Mutating an antibody Fv against a bacterial receiver domain protein

The target is a bacterial cyclic-phosphate processing Receiver domain-containing protein: MKIFLDDERVPPKDWTLVRWPNEAIELLKTEKVSIISLDHDLGNDEKGTGYDVILWIEEAVATTNYDPPQILVHSANTSARQKMQAGILNINRLLKLRA

The starting Fv, numbered sequentially along each chain (H: heavy, L: light, target residues unprefixed): VH: QVQLQESGPGLVKPSETLSLTCTVSGGSISSSNYDWGWIRQPPGKGLEWIGSIDHSGSTLYNPSLKSRVTISVDTSKNQFSLKMNSMTAADTAVYYCARLALERRGGRRAKGILFFDYWGQGTLVTVSS VL: QSALTQPPSVSGAPGQRVAISCTGSSANIGFIMPVHWYQQLPRTAPKLLIYGSNKRPSGVPDRFSGSQSGTSASLVITGLQPEDEADYFCQSEDVKINADVFGTGTKVTVL

Predicted starting complex, target first:
């Protein structure tokens, strides 16, 4: 399953559109997601941003044997892209540390 | 109408650091509607994106260059700058500064399409001993 | 890093139609990332020609049009004029390497 988290854009062919971080997280918990692409700004910060998904994955990898999908970012927000990419790098570091 | 002008040395010795400045006039570098970028073009060749900076000072860099590139902003002078370490002959190019404009998609401010709408004239930087 | 692939040159007589392809991958154009086009006249800076795949900024003639499908984009010039002789570059974003990427460039020659 390939997930596209966005509030406006039509997803690429054969990708599943997901509107909110909690919906993406529920699908990630199934461990059937091979790749996820995240926008940051979803139109209501109180319902979360794409960064919340990265934080959830980081926690899952840090505290369990969770096998995360490939993570991409498709936000036009430069500061959000910078912090989200830093989060992805930290997830990869945590995976390398697991025995 | 916004104008961008590159300034800096035209000749850099191998292993030295390139330092370029882009002066913005007719607009504010602090606007949240725009990012600011550096692009280079080796003589007779194509365009290569070096990196970009937003109004908050957040940067993105071309992964192939990021280890030796720094972009910064000076809002008091309405300028942004490029510093590139460890220059080689392969870095000889025309260096452009440009404004990265945001088009709203679906009416949302943060859901932009970023494109280079205004460019400086470019400055040739030659790396030679 | 990755470049978008363009033909090195295309040519046409005045009044003819020419098309310039821009071929990417599933990580850029094929990931629905928009495509922008720039015209570079001899010894000048690039100038924005098309943005958002198919939109013309003010002052660009309607004989220039853009489209995007699959992993590719196209710039079409109808009614080719002598002043259209220039280099043309496409540009998009690559979500895999997190970078802006330019095409290899196409020289348009007016015969």
């Amino acid at each position: 399953m390939k997930i596209f988290l966005d509030d406006e854009r039509v997803p690429p062919k054969d990708w599943t559109l997901v509107r909110w971080p909690n919906e993406a997280i529920e699908l990630l918990k199934t461990e059937k997601v091979s790749i996820i692409s995240l926008d940051h700004d979803l139109g209501n910060d109180e319902k979360g941003t794409g960064y919340d998904v990265i934080l959830w994955i980081e926690e899952a990898v840090a505290t369990t044997n969770y096998d995360p999908p490939q993570i991409l970012v498709h936000s036009a927000n430069t500061s959000a892209r910078q912090k989200m990419q830093a989060g992805i790098l930290n997830i990869n570091r945590l995976l390398k540390l697991r025995a | 109408q916004v104008q961008l002008q590159e300034s800096g040395p035209g000749l850099v010795k191998p292993s030295e650091t390139l330092s370029l400045t882009c002066t913005v006039s007719g607009g504010s570098i602090s606007s949240s509607n725009y990012d600011w970028g550096w692009i280079r073009q080796p003589p007779g060749k194509g365009l290569e994106w070096i990196g970009s900076i937003d109004h908050s000072g957040s940067t993105l860099y071309n992964p192939s260059l990021k280890s030796r590139v720094t972009i910064s902003v000076d809002t008091s002078k309405n300028q942004f700058s490029l510093k590139m370490n460890s220059m080689t002959a392969a870095d000889t190019a025309v260096y452009y500064c440009a404004r990265l404009a945001l088009e709203r998609r679906g009416g949302r401010r943060a859901k932009g399409i970023l494109f280079f709408d205004y460019w400086g004239q470019g400055t040739l930087v030659t790396v030679s001993s | 890093q990755s470049a978008l692939t363009q033909p090195p040159s295309v040519s046409g007589a005045p009044g003819q139609r020419v098309a310039i392809s821009c071929t990417g991958s599933s990580a850029n154009i094929g990931f629905i990332m928009p495509v922008h086009w720039y015209q570079q006249l001899p010894r000048t800076a690039p100038k924005l020609l098309i943005y958002g795949s198919n939109k013309r900024p003010s002052g660009v003639p309607d004989r220039f049009s853009g489209s995007q499908s699959g992993t590719s984009a196209s710039l079409v010039i109808t009614g080719l004029q002598p002043e259209d002789e220039a280099d043309y570059f496409c540009q998009s974003e690559d979500v895999k390497i997190n970078a802006d990427v330019f095409g290899t460039g196409t020289k348009v020659t007016v015969l």

All structures and binding outcomes here come from computational prediction, and none has been measured.

The first variant adds H:L114F and L:F31Y to the starting design, our initial baseline. H:Leu114 rests against Ala76, and L:Phe31 sits among Phe4, Pro12, Trp15 and Ser37. The pair is predicted to impair binding severely, leaving no reliable pose. A hydroxyl may be unwelcome in that mostly nonpolar pocket, though extra bulk beside Ala76 could also be responsible.

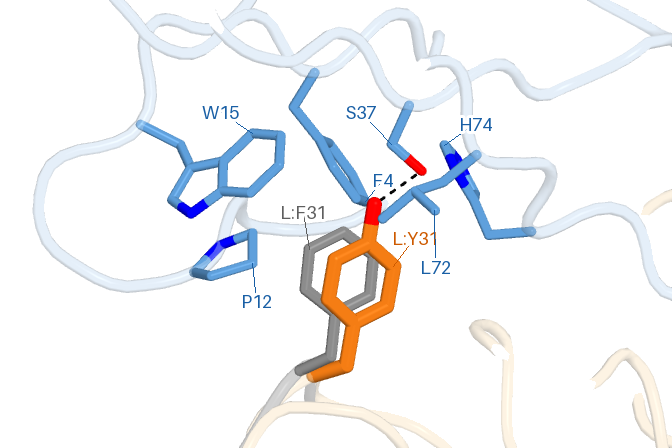
L:F31Y near Phe4, Pro12, Trp15 and Ser37, with the old side chain gray, the new one orange and target residues blue. Only one of the repeated predictions is pictured each time, with dashes for its possible hydrogen bonds; a bond that most other predictions lack is treated as absent in the text.

Next come H:G106N, at a glycine that grazes Glu8, and L:F31L, at the ring lying against Phe4 and Trp15. The modelled interface deteriorates sharply, and the Fv cannot be placed with confidence. Leucine may fill the pocket less fully than phenylalanine, but the glycine mutation confounds that reading.

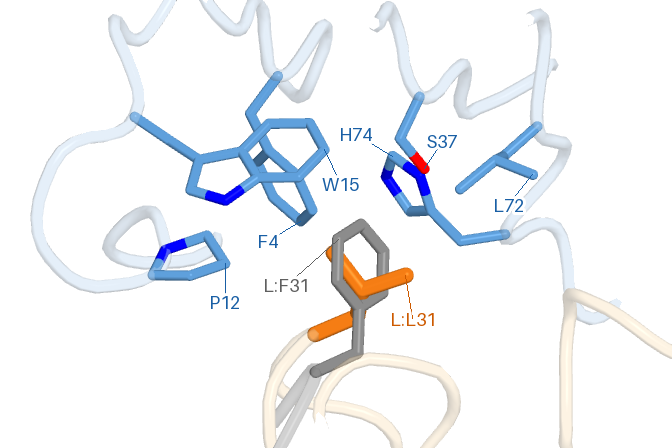
L:F31L among target residues Phe4, Pro12, Trp15 and Ser37.

L:V95L and L:K96H alter neighbors in CDR-L3, where the valine contacts His74 and the lysine just reaches Gln70 and Leu72. Predicted binding is about the same, so the baseline stays. L:Leu95 keeps the His74 contact, L:His96 settles against Leu72, and H:Ser58 picks up Thr78. There seems to be room for a slightly larger aliphatic group beside His74.

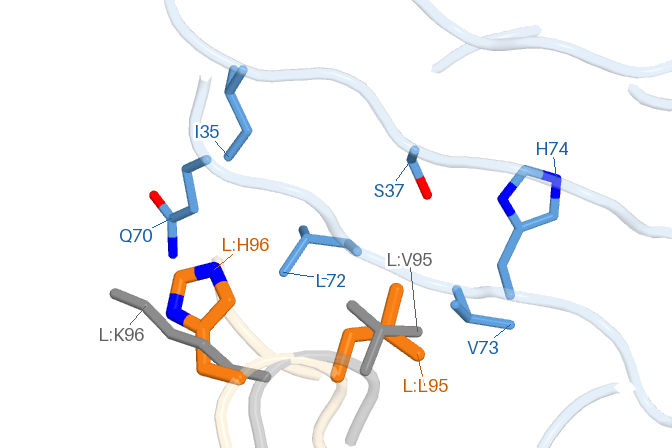
L:V95L and L:K96H beside Gln70, Leu72, Val73 and His74.

H:R105D with L:K96T replaces two basic residues, the arginine skimming Glu8 and the lysine skimming Gln70 and Leu72. The computed effect is neutral, and neither is kept. H:Asp105 has no consistent target contact, while L:Thr96 brushes Leu72. Both original charges appear dispensable in this baseline.

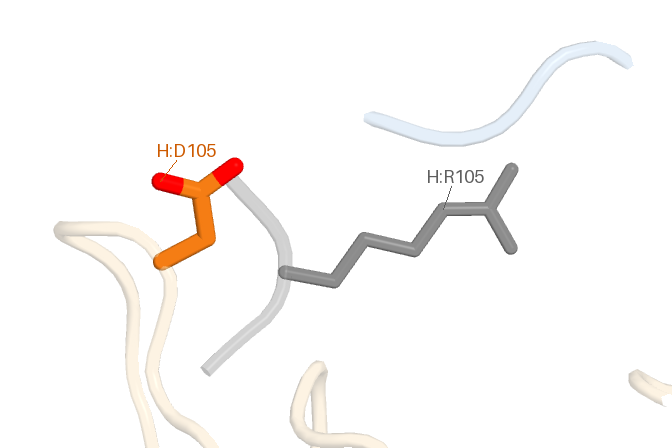
H:R105D, with the old binder laid onto the new pose and no target residue close enough to draw.

Another variant combines H:D54E, H:G106E and L:G30S. H:Asp54 lies against Thr78, H:Gly106 lightly meets Glu8, and L:Gly30 has no regular partner. The predicted effect is strongly negative, with no dependable pose to inspect. Repulsion between H:Glu106 and Glu8 is plausible, as is crowding at Thr78.

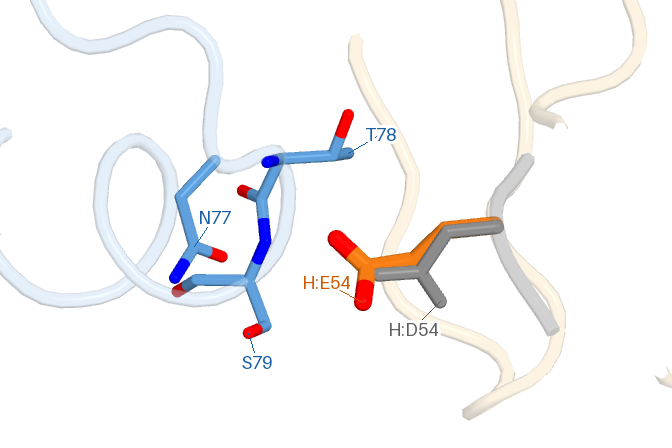
H:D54E near Asn77, Thr78 and Ser79, with the variant laid onto the baseline pose.

L:V95N changes only the valine that leans on His74. It is computed to be highly unfavorable, and the complex loses its defined arrangement. Since leucine is tolerated here and asparagine is similar in size, the likely problem is polarity: an amide is costly to bury without hydrogen bond partners.

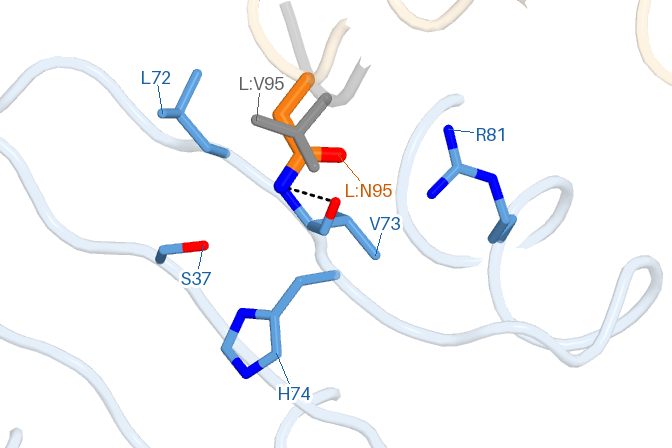
L:V95N with Leu72, Val73, His74 and Arg81.

L:F31I and L:V95R change the ring by Trp15 and the valine by His74 together. Binding is predicted to be greatly impaired, and no trustworthy pose emerges. Isoleucine lacks the flat aromatic face, and arginine brings a long, charged chain to an apparently nonpolar position. Either could be enough.

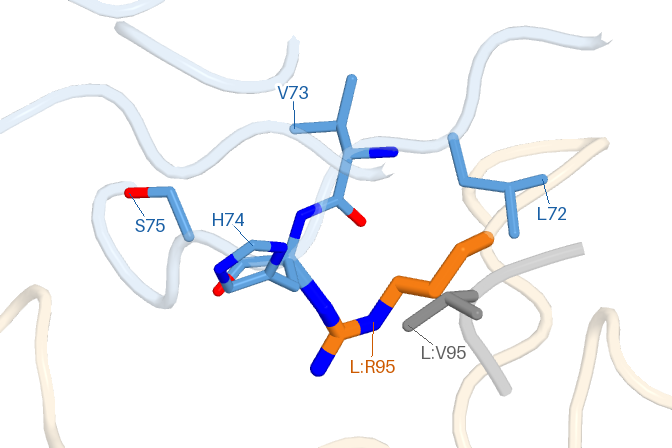
L:V95R beside Leu72, Val73, His74 and Ser75.

H:G112P and L:G30N replace two glycines, the first in faint contact with Ala76 and the second without a steady target contact. The modelled interface deteriorates badly, leaving the placement uncertain. Such sparse contacts do not explain this. Glycine permits unusual backbone angles, so an altered loop shape is one possibility.

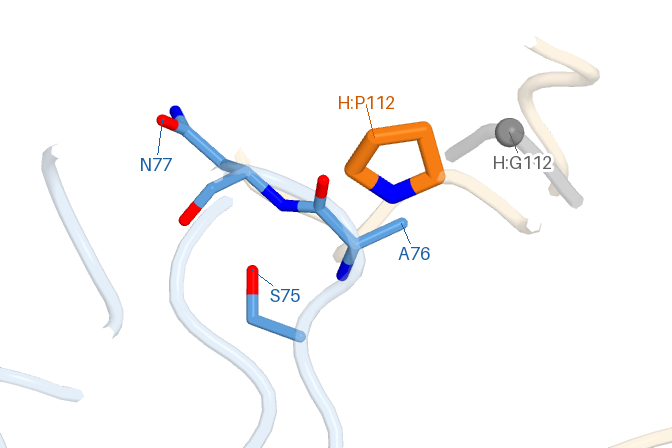
H:G112P near Ser75, Ala76 and Asn77, with the variant superimposed on the baseline pose.

H:G106K, on its own, puts a positive charge where glycine grazes Glu8. Predicted binding hardly moves, and the starting design remains the baseline. The lysine also only grazes Glu8, while H:Arg105 gains a salt bridge to that glutamate and H:Arg108 loses touch with Gly43. This position apparently does not require glycine.

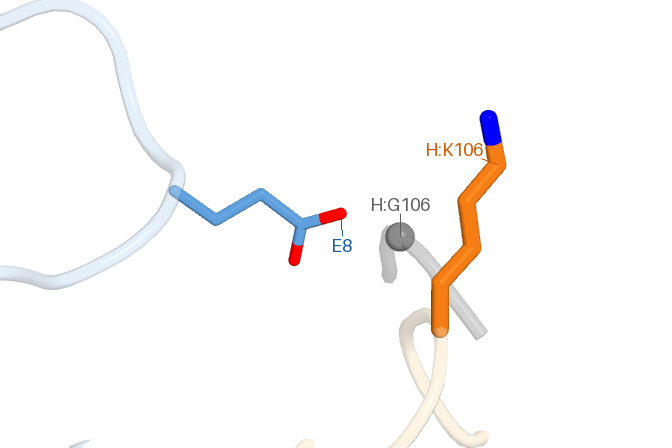
H:G106K next to target residue Glu8.

H:L60Q, L:F31L and L:N98Q span three loops. H:Leu60 contacts Thr78 and Arg81, L:Phe31 occupies its pocket, and L:Asn98 hydrogen bonds to Arg81 while touching Gln85. The combination is computed to be very unfavorable and gives no credible pose. L:F31L has now appeared in two large predicted losses, which casts suspicion on it without isolating it.

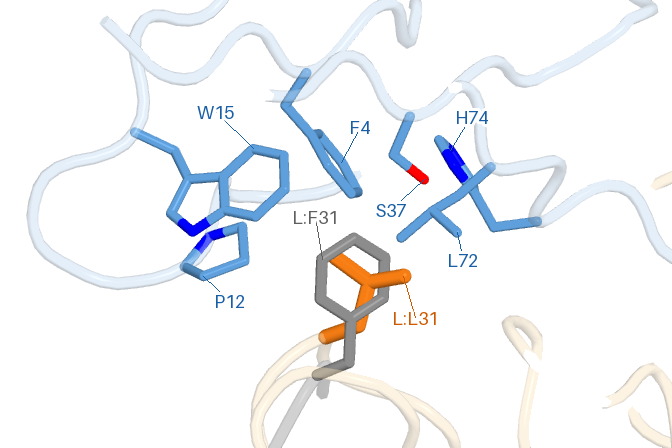
L:F31L with Phe4, Pro12, Trp15, Leu72 and His74.

L:N98S shortens the asparagine that meets Arg81 and Gln85. The predicted effect is negligible, so it is not adopted. Serine preserves both the Arg81 hydrogen bond and the Gln85 contact, although H:Arg108 slips away from Gly43. A small hydroxyl seems able to do the amide's job here.

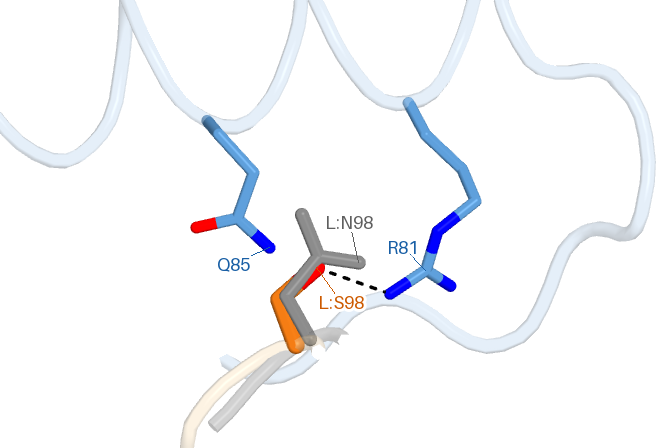
L:N98S beside Arg81 and Gln85.

L:E93Q turns the glutamate that forms a salt bridge with Arg81 into a neutral amide. This is predicted to improve binding, and it becomes the baseline. L:Gln93 still lies against Arg81 and now hydrogen bonds to the Ser75 backbone. Elsewhere, H:Asp35 gains a bond to the Thr78 backbone, H:Lys111 reaches Asp41 and H:Leu114 reaches Asn77, while H:Leu60 leaves Thr78. Unlike a carboxylate, glutamine can donate a hydrogen bond, and it is cheaper to remove from water, which may outweigh the lost charge pair.

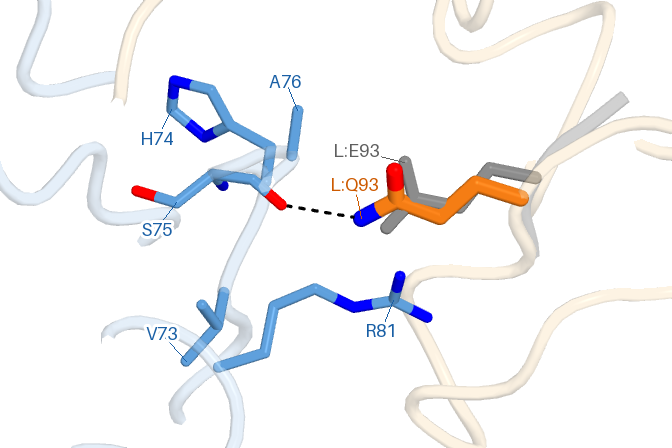
L:E93Q among His74, Ser75, Ala76 and Arg81.

On this baseline, H:L60R and L:N98K replace a leucine touching Arg81 and an asparagine hydrogen bonded to Gln85 and to both the side chain and backbone of Arg81. The predicted effect is heavily negative, with no settled pose. Two long cations beside a target arginine probably repel it, and the asparagine's bonds may be lost too.

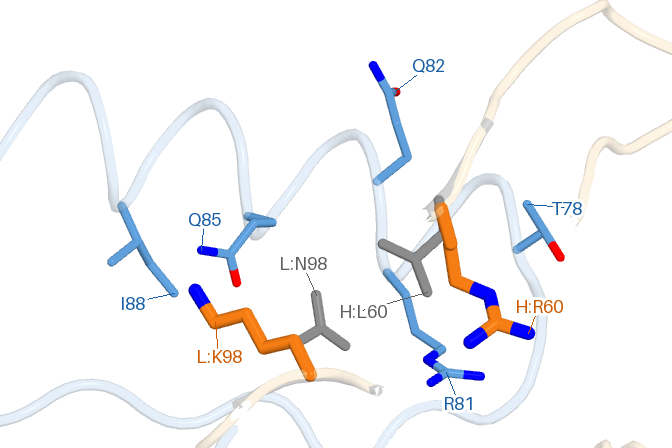
H:L60R and L:N98K near Arg81, Gln82 and Gln85, with the variant laid onto the baseline pose.

H:S58Q and H:L60D both fall in CDR-H2, where the serine meets Ser79 and the leucine meets Arg81. The modelled interface deteriorates greatly, and the pose becomes unreliable. Aspartate might have paired with Arg81, but leucine's nonpolar surface may matter more, or glutamine may crowd Ser79.

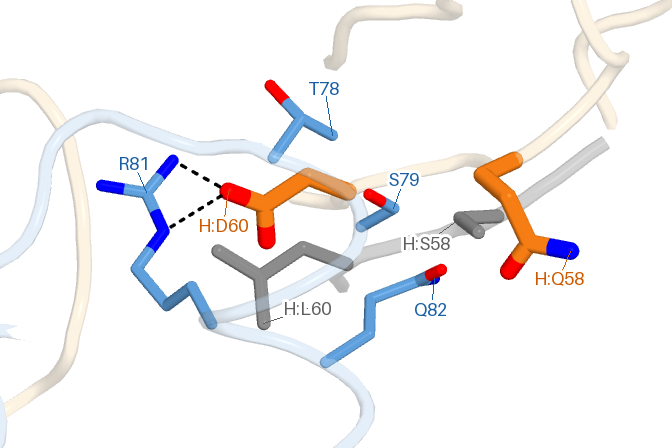
H:S58Q and H:L60D facing Thr78, Ser79, Arg81 and Gln82.

H:D54Y, H:L114V and L:V95R come next. H:Asp54 brushes Thr78 and Ser79, H:Leu114 covers Ala76 and Asn77, and L:Val95 sits against Val73 and His74. Together they are predicted to impair binding drastically, with no clear docking arrangement. L:V95R is a reasonable suspect given the asparagine result, though the other two may contribute.

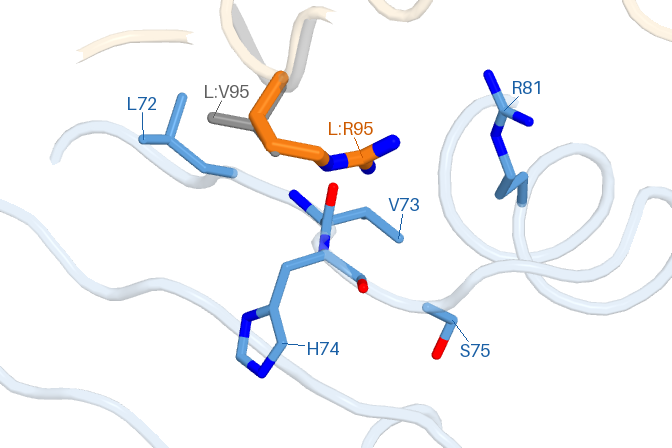
L:V95R near Val73, His74 and Arg81, with the variant overlaid on the baseline pose.

H:R104Y and H:L114N change an arginine with no lasting target contact and the leucine over Ala76 and Asn77. The pair is computed to be favorable, and both join L:E93Q in the baseline. H:Asn114 stays against Ala76 and hydrogen bonds to its backbone, while H:Tyr104 finds no steady partner. H:Asp35 also closes on Thr78, and L:Ile32 on Pro11. The new bond is the most visible explanation, but the tyrosine could act through loop shape.

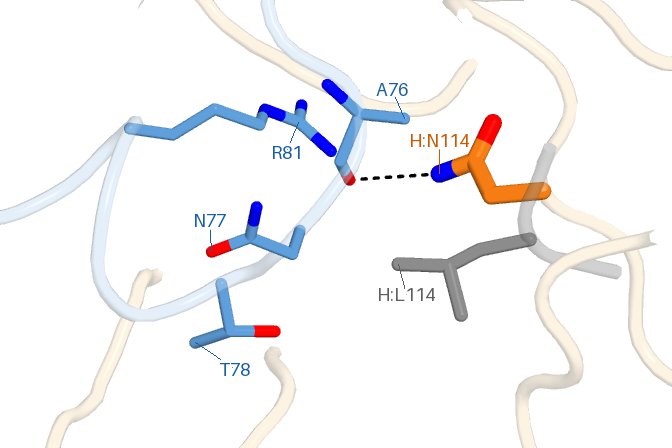
H:L114N with Ala76, Asn77, Thr78 and Arg81.

The next variant carries H:D35Q, H:K111R and L:A99Q. H:Asp35 hydrogen bonds to the side chain and backbone of Thr78. H:Lys111 forms salt bridges with Asp7 and Asp39, bonds to the Asp41 backbone, and uses its own backbone to bond to Arg9. L:Ala99 just reaches Arg81. The predicted effect is strongly negative. H:Gln35 keeps the Thr78 bonds and adds Asn77, and L:Gln99 remains marginal. H:Arg111 pairs with Asp7 and Glu8, giving up Asp39 and both hydrogen bonds, and L:Asn98 loses its bond to the Arg81 backbone. New links from H:Asp54 to Ser79, H:Arg108 to Gly43 and H:Arg109 to Asp45 do not compensate. Lysine's compact tip may fit the acidic cluster better, although that mutation is not tested alone.

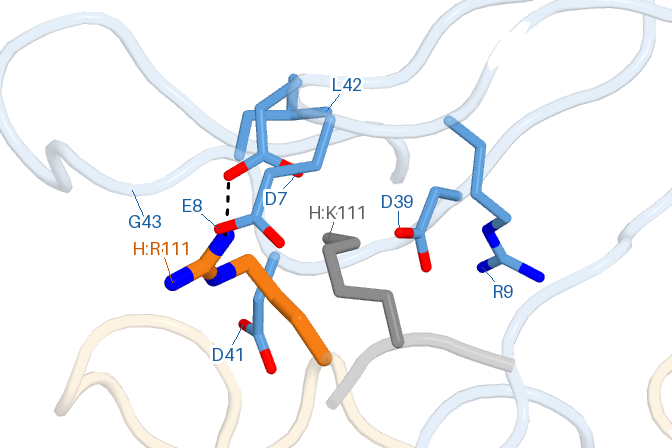
H:K111R among Asp7, Glu8, Arg9, Asp39 and Asp41.

H:L102Y, H:A110K and L:K96F replace a leucine against Ala76 and Asn77, an alanine with no stable contact in this baseline, and a lysine skimming Leu72. The modelled interface improves, and all three are kept. H:Tyr102 retains both partners, H:Lys110 reaches Asn77, L:Phe96 rests on Leu72, and H:Arg108 adds a salt bridge to Asp41. Better nonpolar coverage of Leu72 and more positive charge on the loop facing the acidic cluster may both help, but their shares cannot be separated.

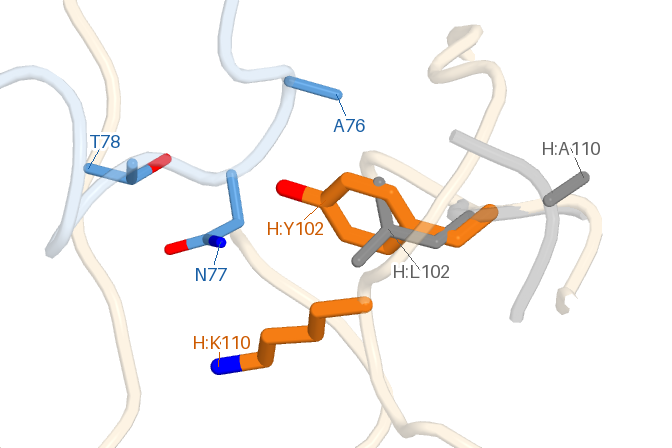
H:L102Y and H:A110K beside Ala76, Asn77 and Thr78.

That variant is the best overall and is predicted to bind far better than the start. It carries H:L102Y, H:R104Y, H:A110K, H:L114N, L:E93Q and L:K96F.

Its sequence is: VH: QVQLQESGPGLVKPSETLSLTCTVSGGSISSSNYDWGWIRQPPGKGLEWIGSIDHSGSTLYNPSLKSRVTISVDTSKNQFSLKMNSMTAADTAVYYCARLAYEYRGGRRKKGINFFDYWGQGTLVTVSS VL: QSALTQPPSVSGAPGQRVAISCTGSSANIGFIMPVHWYQQLPRTAPKLLIYGSNKRPSGVPDRFSGSQSGTSASLVITGLQPEDEADYFCQSQDVFINADVFGTGTKVTVL

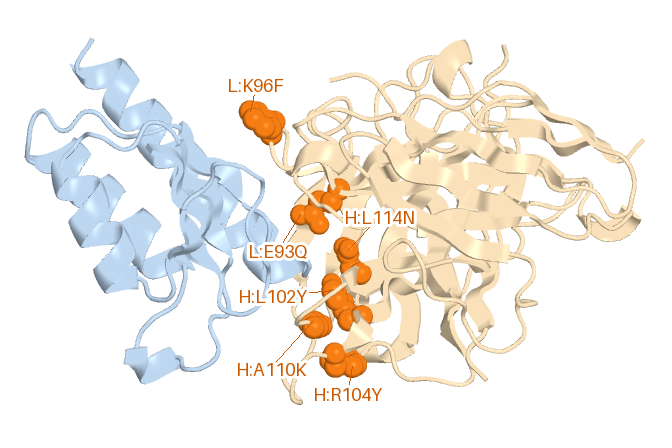
The whole final complex, with the target pale blue, the binder pale orange and side chains that differ from the start as orange spheres.

For this target, the predictions favor nonpolar light chain residues over the patch formed by Phe4, Pro12, Trp15 and Leu72 through His74. That means phenylalanine at L:31, a small or medium aliphatic residue at L:95, and possibly a ring at L:96. Every replacement of L:Phe31 comes with a large predicted loss, though always alongside other mutations. Opposite the acidic Asp7, Glu8, Asp39 and Asp41, the favored design presents a basic CDR-H3, chiefly H:Arg108 and H:Lys111, while charge at H:105 or H:106 seems to matter little.

Along Ser75 to Thr78, the predictions favor side chains that hydrogen bond to the target backbone: neutral amides at L:93 and H:114, supported by H:Asp35, with H:Tyr102 covering Ala76 and Asn77. Around Arg81 and Gln85 on the helix, they favor leucine at H:60 and a small polar residue at L:98.

The clearest thing to avoid is a polar residue at L:95. With less certainty, since the mutations come in groups, the predictions also argue against added cations beside Arg81, polar or charged replacements for H:Leu60, arginine at H:111 and proline at H:112.